Designing a nanobody against dihydrofolate reductase

The target is dihydrofolate reductase from Gammaproteobacteria, an enzyme of folate metabolism. The site spans helices, loops and a little strand, mixing hydrophobic side chains with several positive charges.

Target sequence: MYALIVAMTPTRVIGLRGGMPWHLPADLAWFRQNTLGKPVVMGRRTWESLGRALPGRRNIVVSRSRGFQAPGAEVVSSPEAVEALSGAAPEVMIIGGAQLYDCFLPLAQRIYLTLVHAQLQGDTRFPDTLDDRLWQERRRLEREADAKNPYPCTFLVLERRQV

Starting nanobody: EVQLLESGGGLVQPGGSLRLSCAASGRSISEFSMGWFRQAPGKGREFVATINASDDFTYYGDSVKGRFTISRDNSKNTAYLQMNSLRAEDTAVYYCAADKYRFDVSVEPSDYSYWGQGTQVTVSS

Co-folded model of the target and the binder:
Amino acid sequence: MYALIVAMTPTRVIGLRGGMPWHLPADLAWFRQNTLGKPVVMGRRTWESLGRALPGRRNIVVSRSRGFQAPGAEVVSSPEAVEALSGAAPEVMIIGGAQLYDCFLPLAQRIYLTLVHAQLQGDTRFPDTLDDRLWQERRRLEREADAKNPYPCTFLVLERRQV
Amino acid sequence: EVQLLESGGGLVQPGGSLRLSCAASGRSISEFSMGWFRQAPGKGREFVATINASDDFTYYGDSVKGRFTISRDNSKNTAYLQMNSLRAEDTAVYYCAADKYRFDVSVEPSDYSYWGQGTQVTVSS
């Protein structure tokens, strides 16, 4: 099954100039905890933002660019090709960016969501409002700001409602 | 610039234990992910363990998982590798390394910018 993992502000900001407009070690730990041991699927811009393959996870990069090389990752030319590489895995993690979220959101059964409680400028937004008529909250963790984490966060696990 | 100096190597019997230390100077180790690598004669440097700068998450190479523990003490500016249940195949020069990457763990020698000179560990009966 597909799952999305994403951090966003209340206005759904997920990026600024190819990166995130925050540094939140607690969110990085949540990300690692929920992706480790699973296939991770990303676009080229997300791959470039990471700078390295994520250890302990099968890295899959979706890019139509000819000659694109991603050391430590497997490159596929389309979102459709992801199924052939990862179809045996119980959960395949879509880690961004916005175009990949948009492509995989209709197929996803679960979302690992971090709400970053901040008013921050960004140029990239999550493509959907995540209507609670479609998504059921299964887990919620609140975390206050601290010396290393300048913004409070809410960590959520959302599951697609059966209709 | 940070300088790294390993100590605590030596000769130990199979099944024994050693604790390696990596003393840092020039800069605080809190700025870095700290790693341990090892090199047996005629081989490349093998990843042993890392402790992440951001949240102290630890990650281990498969050959040492469950037997070795990486840690650090920022107040002493020192990283450690506790090696238990040592085996002959653990015989190598052990290197401490430091890397400024903060997003996730670093497991390749090329990820690390600063290196110690190494300390010899020999496991033999």
């Amino acid at each position: 099954m597909y799952a999305l993992i994403v951090a966003m502000t209340p206005t759904r900001v997920i990026g600024l100039r190819g990166g995130m407009p925050w540094h939140l070690p607690a969110d990085l730990a949540w990300f690692r905890q929920n992706t480790l041991g699973k296939p991770v699927v990303m676009g080229r811009r997300t791959w470039e933002s990471l700078g390295r393959a994520l250890p302990g996870r099968r890295n899959i990069v979706v890019s139509r660019s000819r000659g694109f090389q991603a050391p430590g990752a497997e490159v596929v030319s389309s979102p459709e090709a992801v199924e052939a590489l990862s179809g045996a895995a119980p959960e395949v993690m879509i880690i961004g960016g916005a175009q990949l979220y948009d492509c995989f959101l209709p197929l996803a059964q679960r979302i690992y969501l971090t709400l970053v409680h901040a008013q921050l400028q960004g140029d990239t937004r999550f493509p959907d409002t995540l209507d609670d008529r479609l998504w059921q909250e299964r887990r919620r963790l609140e975390r206050e700001a601290d010396a290393k984490n300048p913004y409070p966060c809410t960590f959520l696990v959302l599951e697609r409602r059966q209709v | 610039e940070v300088q790294l100096l390993e100590s605590g190597g030596g000769l130990v019997q199979p099944g024994g234990s050693l604790r390696l230390s990596c003393a840092a100077s020039g800069r605080s180790i809190s700025e870095f992910s700290m790693g341990w690598f090892r090199q047996a004669p005629g081989k490349g440097r093998e990843f042993v363990a890392t402790i992440n700068a951001s949240d102290d998450f630890t990650y281990y190479g498969d050959s040492v998982k469950g037997r070795f523990t990486i840690s650090r003490d920022n107040s002493k500016n020192t990283a450690y590798l506790q090696m238990n249940s040592l085996r002959a195949e653990d015989t190598a020069v052990y290197y401490c390394a430091a890397d400024k990457y903060r997003f996730d763990v670093s497991v390749e020698p090329s990820d690390y910018s600063y290196w110690g000179q190494g300390t010899q560990v020999t496991v033999s009966s």

Residues are numbered sequentially along each chain, not by an antibody scheme. All structures and binding changes here are computed, with nothing measured in the lab.

The nanobody starts with two loops on the target. In CDR2, Asp55 and Phe57 meet the target's Arg32. In CDR3, Asp99 and Asp111 pair with the target's Arg52, Asp104 pairs with its Arg57, and Phe103 lies against its Leu28, Phe31, Leu50 and Leu54. Each mutant is built from the best design so far and compared with it.

1. Problem: What do Asn52→Leu in CDR2 and Val105→Tyr and Asp111→Gly in CDR3 do together? Solution: Predicted binding is weaker. Val105 originally rests on the target's Pro55 and Asp111 forms a salt bridge with its Arg52, while Asn52 only grazes its Arg32. Glycine cannot keep that bridge, but the mutant has no reliable pose to show which substitution matters.

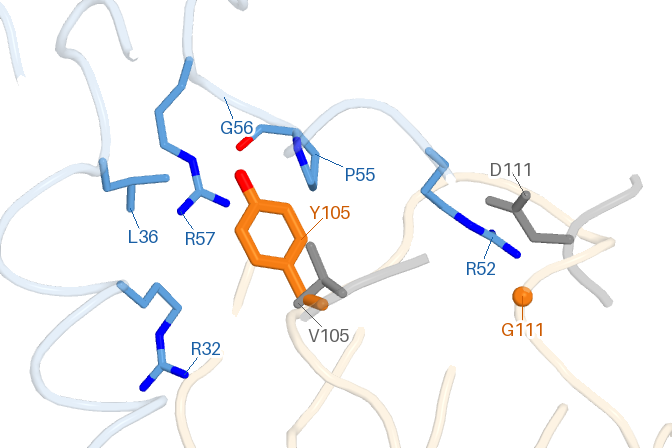
Val105→Tyr and Asp111→Gly near the target's Arg52 and Pro55, with old side chains gray, new ones orange and target residues blue. These views use one predicted model apiece and draw its polar contacts as dashes; the text counts only contacts that most of the models share.

2. Problem: How does Ser54→Gln fare with Tyr101→Leu? Solution: The model predicts much weaker binding and cannot place the mutant confidently. Ser54 has little contact to lose, whereas Tyr101 lies against the target's Arg52 and hydrogen-bonds to its Leu50 backbone. Losing the tyrosine is a plausible cause, though it is not tested alone.

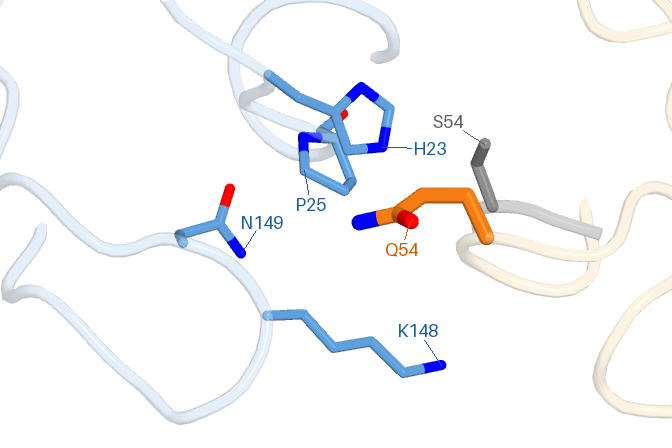
Ser54→Gln overlaid on the earlier pose, near the target's Pro25 and Lys148.

3. Problem: What happens with Ala53→Trp and Ser54→Glu in CDR2? Solution: Predicted binding is stronger, and both substitutions are kept. Two small residues with little contact give way to Trp53, which lies against the target's Pro25 and Lys148, and Glu54, which forms a salt bridge with its Arg143. The larger side chains appear to reach unused surface, though their contributions cannot be separated. CDR3 also shifts: Tyr101 now meets the target's His23 and Lys148, and Phe103 rests on its Arg52.

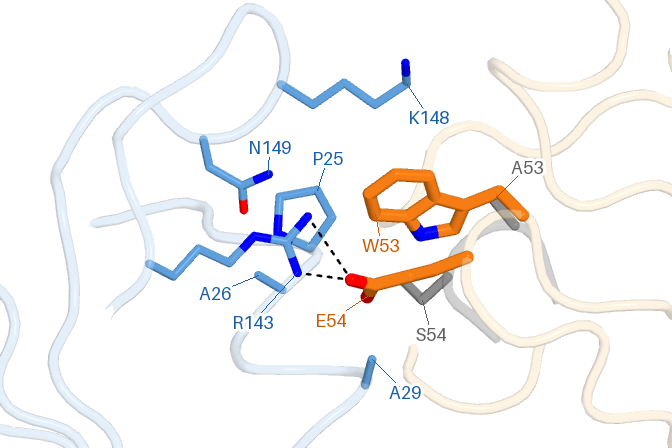
Ala53→Trp and Ser54→Glu with the target's Pro25, Arg143 and Lys148.

4. Problem: What about Phe57→Tyr with Phe103→Arg? Solution: Binding is predicted to be far weaker. Tyr57 keeps phenylalanine's contacts with the target's Arg32 and Leu36. Arg103 gains a hydrogen bond to the target's Leu50 backbone but puts a positive charge beside its Arg52, so repulsion may contribute. The binder's Tyr59 also loses its hold on the target's Gly56.

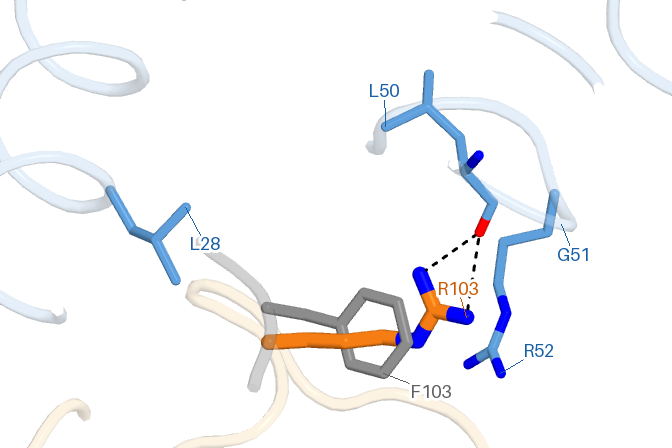
Phe103→Arg beside the target's Leu50 and Arg52.

5. Problem: What does Glu108→Tyr in CDR3 do alone? Solution: It weakens predicted binding. Either side chain lies against the target's Arg52, so the direct contact explains little. Elsewhere, contacts trade places, with losses including the hydrogen bonds from the binder's Asp55 to the target's Gln33 and from the binder's Tyr101 backbone to the target's His23.

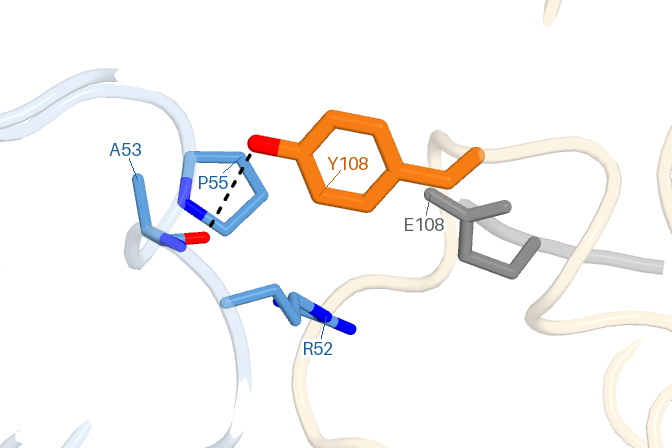
Glu108→Tyr near the target's Arg52, Ala53 and Pro55.

6. Problem: How do Trp53→Ala, Phe57→Tyr and Arg102→Leu combine? Solution: Predicted binding becomes much weaker, with no dependable pose. Alanine removes the ring covering the target's Pro25 and Lys148, which could matter. However, Phe57's contact with the target's Arg32 and Leu36 may change too, and Arg102, though only lightly engaged, is also replaced.

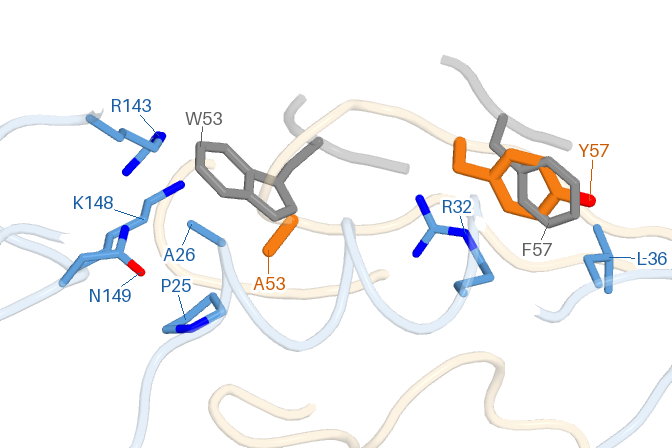
Trp53→Ala and Phe57→Tyr with the target's Pro25, Lys148, Arg32 and Leu36.

7. Problem: What follows from Phe57→Leu and Tyr59→Phe in CDR2? Solution: Much weaker binding is predicted. Leu57 stays on the target's Arg32 but trades its Leu36 for its Gln33. Phe59 still covers the target's Pro55 and Gly56, but lacks the hydroxyl that bonds to the Gly56 backbone. Either loss could contribute.

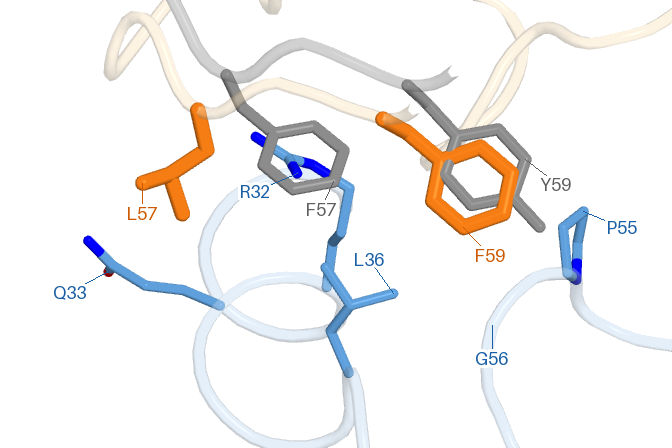
Phe57→Leu and Tyr59→Phe near the target's Arg32, Leu36, Pro55 and Gly56.

8. Problem: And Tyr59→Lys by itself? Solution: This mutant's predicted binding is far weaker, and its placement is uncertain. Tyr59 offers the target's Pro55 and Gly56 both a flat ring and a hydrogen bond. A flexible lysine probably fits less well, and it adds positive charge at an arginine-rich site.

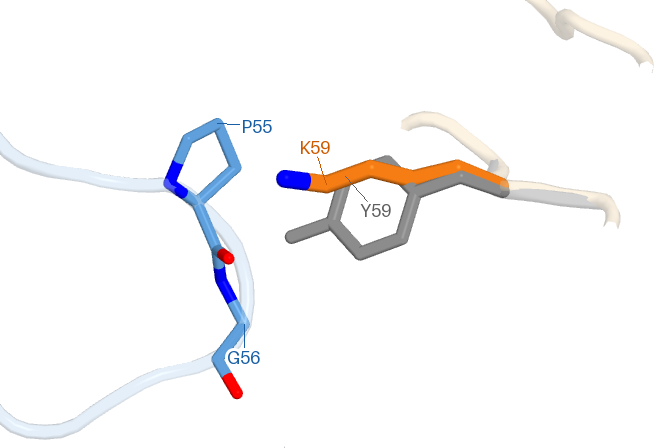
Tyr59→Lys overlaid on the earlier pose, beside the target's Pro55 and Gly56.

9. Problem: What is the effect of Asp55→Asn with Phe103→Met? Solution: Computed binding is much weaker, and no convincing pose emerges. Asp55 hydrogen-bonds to the target's Gln33 and forms a salt bridge with its Arg32, which neutral asparagine cannot match. Methionine meanwhile removes the ring lying on the target's Arg52. Both are plausible costs.

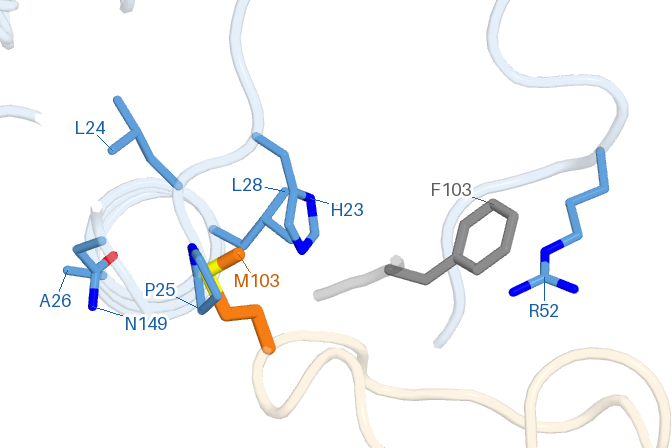
Phe103→Met overlaid on the earlier pose, near the target's Leu28 and Arg52.

10. Problem: How about Phe103→His and Val107→Pro in CDR3? Solution: Predicted binding is far weaker, without a trustworthy pose. Histidine offers the target's Arg52 a smaller, more polar ring. Proline replaces a valine resting on the target's Pro55 and might reshape the loop, so neither substitution can be singled out.

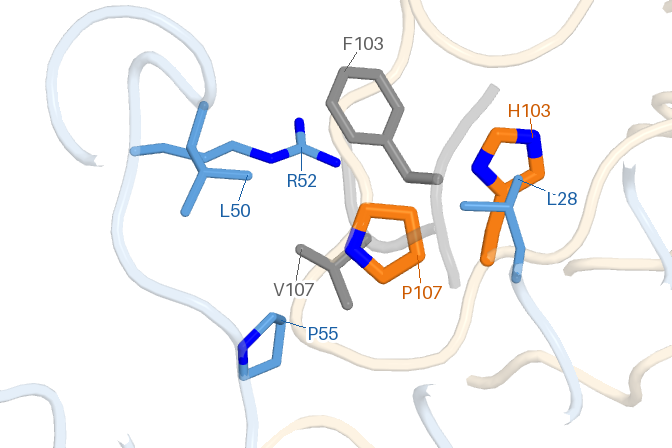
Phe103→His and Val107→Pro overlaid on the earlier pose, with the target's Arg52 and Pro55.

11. Problem: What does Phe103→Tyr do alone? Solution: Binding is predicted to be stronger, and Tyr103 joins the best design so far. The ring stays on the target's Arg52, while the added hydroxyl reaches the backbone of its Leu50. Arginine made that hydrogen bond too, so tyrosine's advantage probably lies in supplying it from an uncharged aromatic side chain.

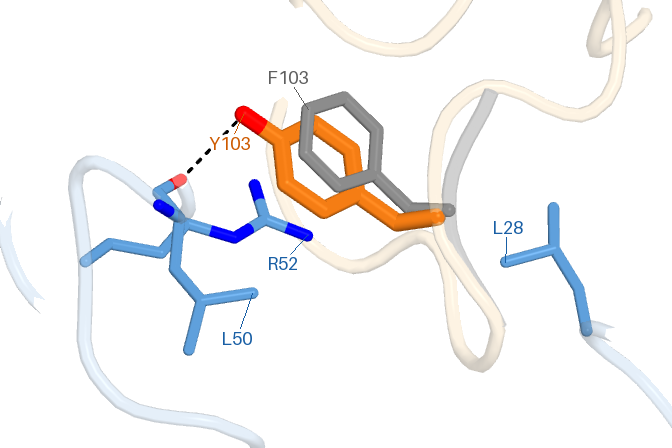
Phe103→Tyr with the target's Leu28, Leu50 and Arg52.

12. Problem: What comes of Glu31→Asp in CDR1 and Asp111→Asn in CDR3? Solution: The pair greatly weakens predicted binding. Asp31 gives up only a glancing contact with the target's Lys148. Asn111 loses the salt bridge to the target's Arg52, and the binder's Tyr103 loses both Arg52 and Leu50 on the target. This suggests that the charge at 111 helps hold CDR3 in place, though it is not isolated here.

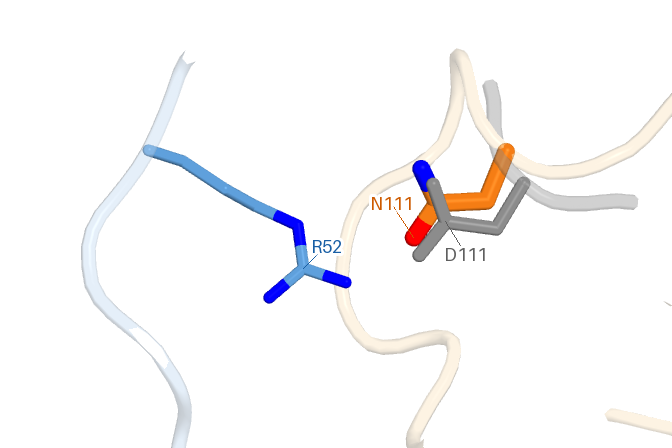
Asp111→Asn beside the target's Arg52.

13. Problem: How does Tyr101→Phe fare with Asp111→Tyr? Solution: Far weaker binding is predicted, with the pose left unresolved. Phenylalanine retains a ring that could still meet the target's Pro25 and Lys148, but tyrosine at 111 cannot form the salt bridge with its Arg52. That lost charge is again a suspect.

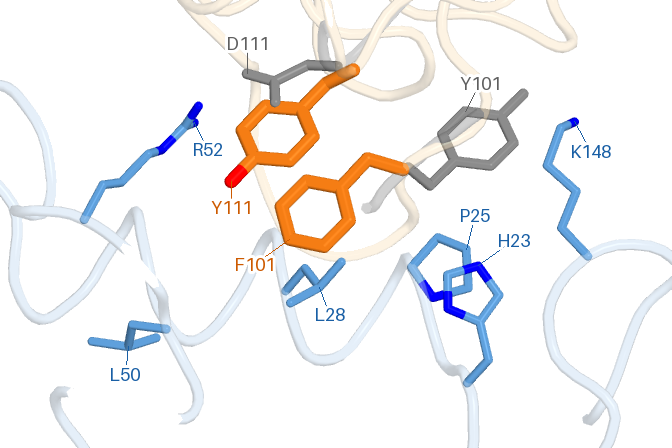
Tyr101→Phe and Asp111→Tyr overlaid on the earlier pose, with the target's Pro25, Arg52 and Lys148.

14. Problem: What happens with Phe57→Ile, Tyr59→Leu and Arg102→Thr? Solution: Predicted binding is much weaker, and the mutant cannot be placed reliably. Arg102 only brushes the target's Leu28. The likelier cost is losing both CDR2 rings, one on the target's Arg32 and Leu36 and the other on its Pro55 and Gly56.

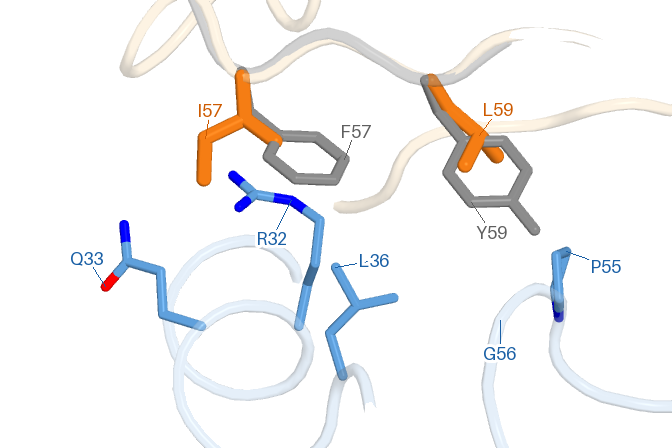
Phe57→Ile and Tyr59→Leu overlaid on the earlier pose, near the target's Arg32, Leu36, Pro55 and Gly56.

15. Problem: What do Glu54→Tyr, Arg102→Glu and Glu108→Tyr do together? Solution: Predicted binding is far stronger, and all three are carried forward. Tyr54 exchanges a salt bridge with the target's Arg143 for hydrogen bonds to its Arg143 and Asn149, plus packing against its Pro25, Ala26 and Lys148. Glu102 makes no lasting contact, though its charge may suit this positive site. Tyr108 stays on the target's Arg52 and now bonds to its Ala53 backbone, while the binder's Tyr59 loses its packing. Tyr54's broad contact is an appealing explanation, but it is not isolated, and since Tyr108 alone was unfavorable earlier, context may matter.

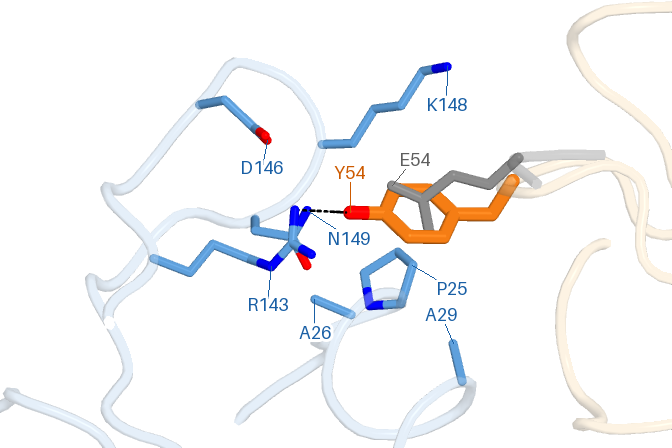
Glu54→Tyr among the target's Pro25, Ala26, Arg143, Lys148 and Asn149.

16. Problem: What does Asn52→Phe in CDR2 do? Solution: It makes predicted binding much weaker. Like asparagine, the ring only skims the target's Arg32, so the effect appears indirect. The binder's Tyr59 regains its packing, but its Tyr103 leaves the target's Arg52, and its Asp104 and Val105 lose contacts with the target's Arg32.

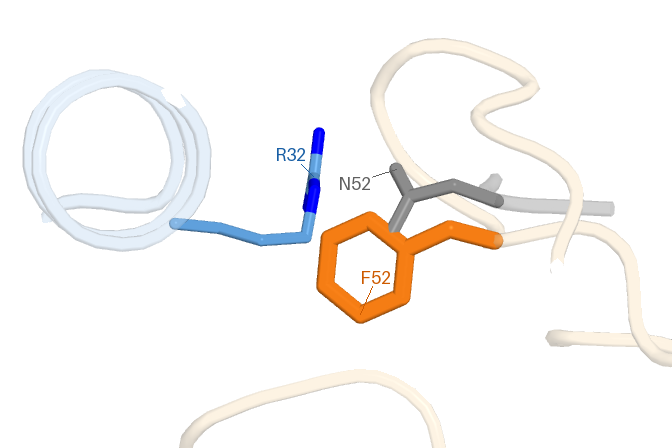
Asn52→Phe beside the target's Arg32.

The best design overall is mutant 15, carrying Ala53→Trp, Ser54→Tyr, Arg102→Glu, Phe103→Tyr and Glu108→Tyr. Its interface is modelled confidently, and its predicted binding is far stronger than the starting nanobody's.

Final nanobody: EVQLLESGGGLVQPGGSLRLSCAASGRSISEFSMGWFRQAPGKGREFVATINWYDDFTYYGDSVKGRFTISRDNSKNTAYLQMNSLRAEDTAVYYCAADKYEYDVSVYPSDYSYWGQGTQVTVSS

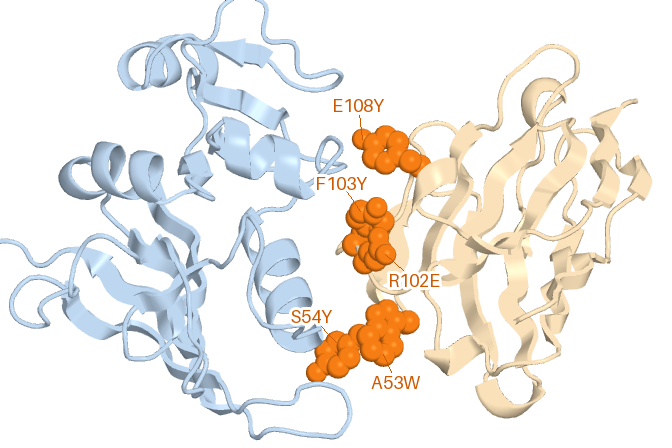
The final complex, with the target pale blue, the binder pale orange and side chains that differ from the start as orange spheres.

So what does this target want? The predictions favor acids and aromatic rings around its arginines. The binder's Asp55 and Phe57 meet the target's Arg32, and its Asp104 pairs with the target's Arg57. The target's Arg52 takes a salt bridge from the binder's Asp111 and packing from its Tyr103 and Tyr108, the latter favored only alongside other substitutions. Large aromatics at binder positions 53 and 54 cover the target's Pro25 and Lys148, while valines at 105 and 107 rest on its Pro55.

The predictions argue against positive charge at binder positions 59 and 103, and against bulk at 52. Mutants that neutralize the binder's Asp55 or Asp111, or replace its Phe57 or Tyr101, are also disfavored, although those substitutions always come with others.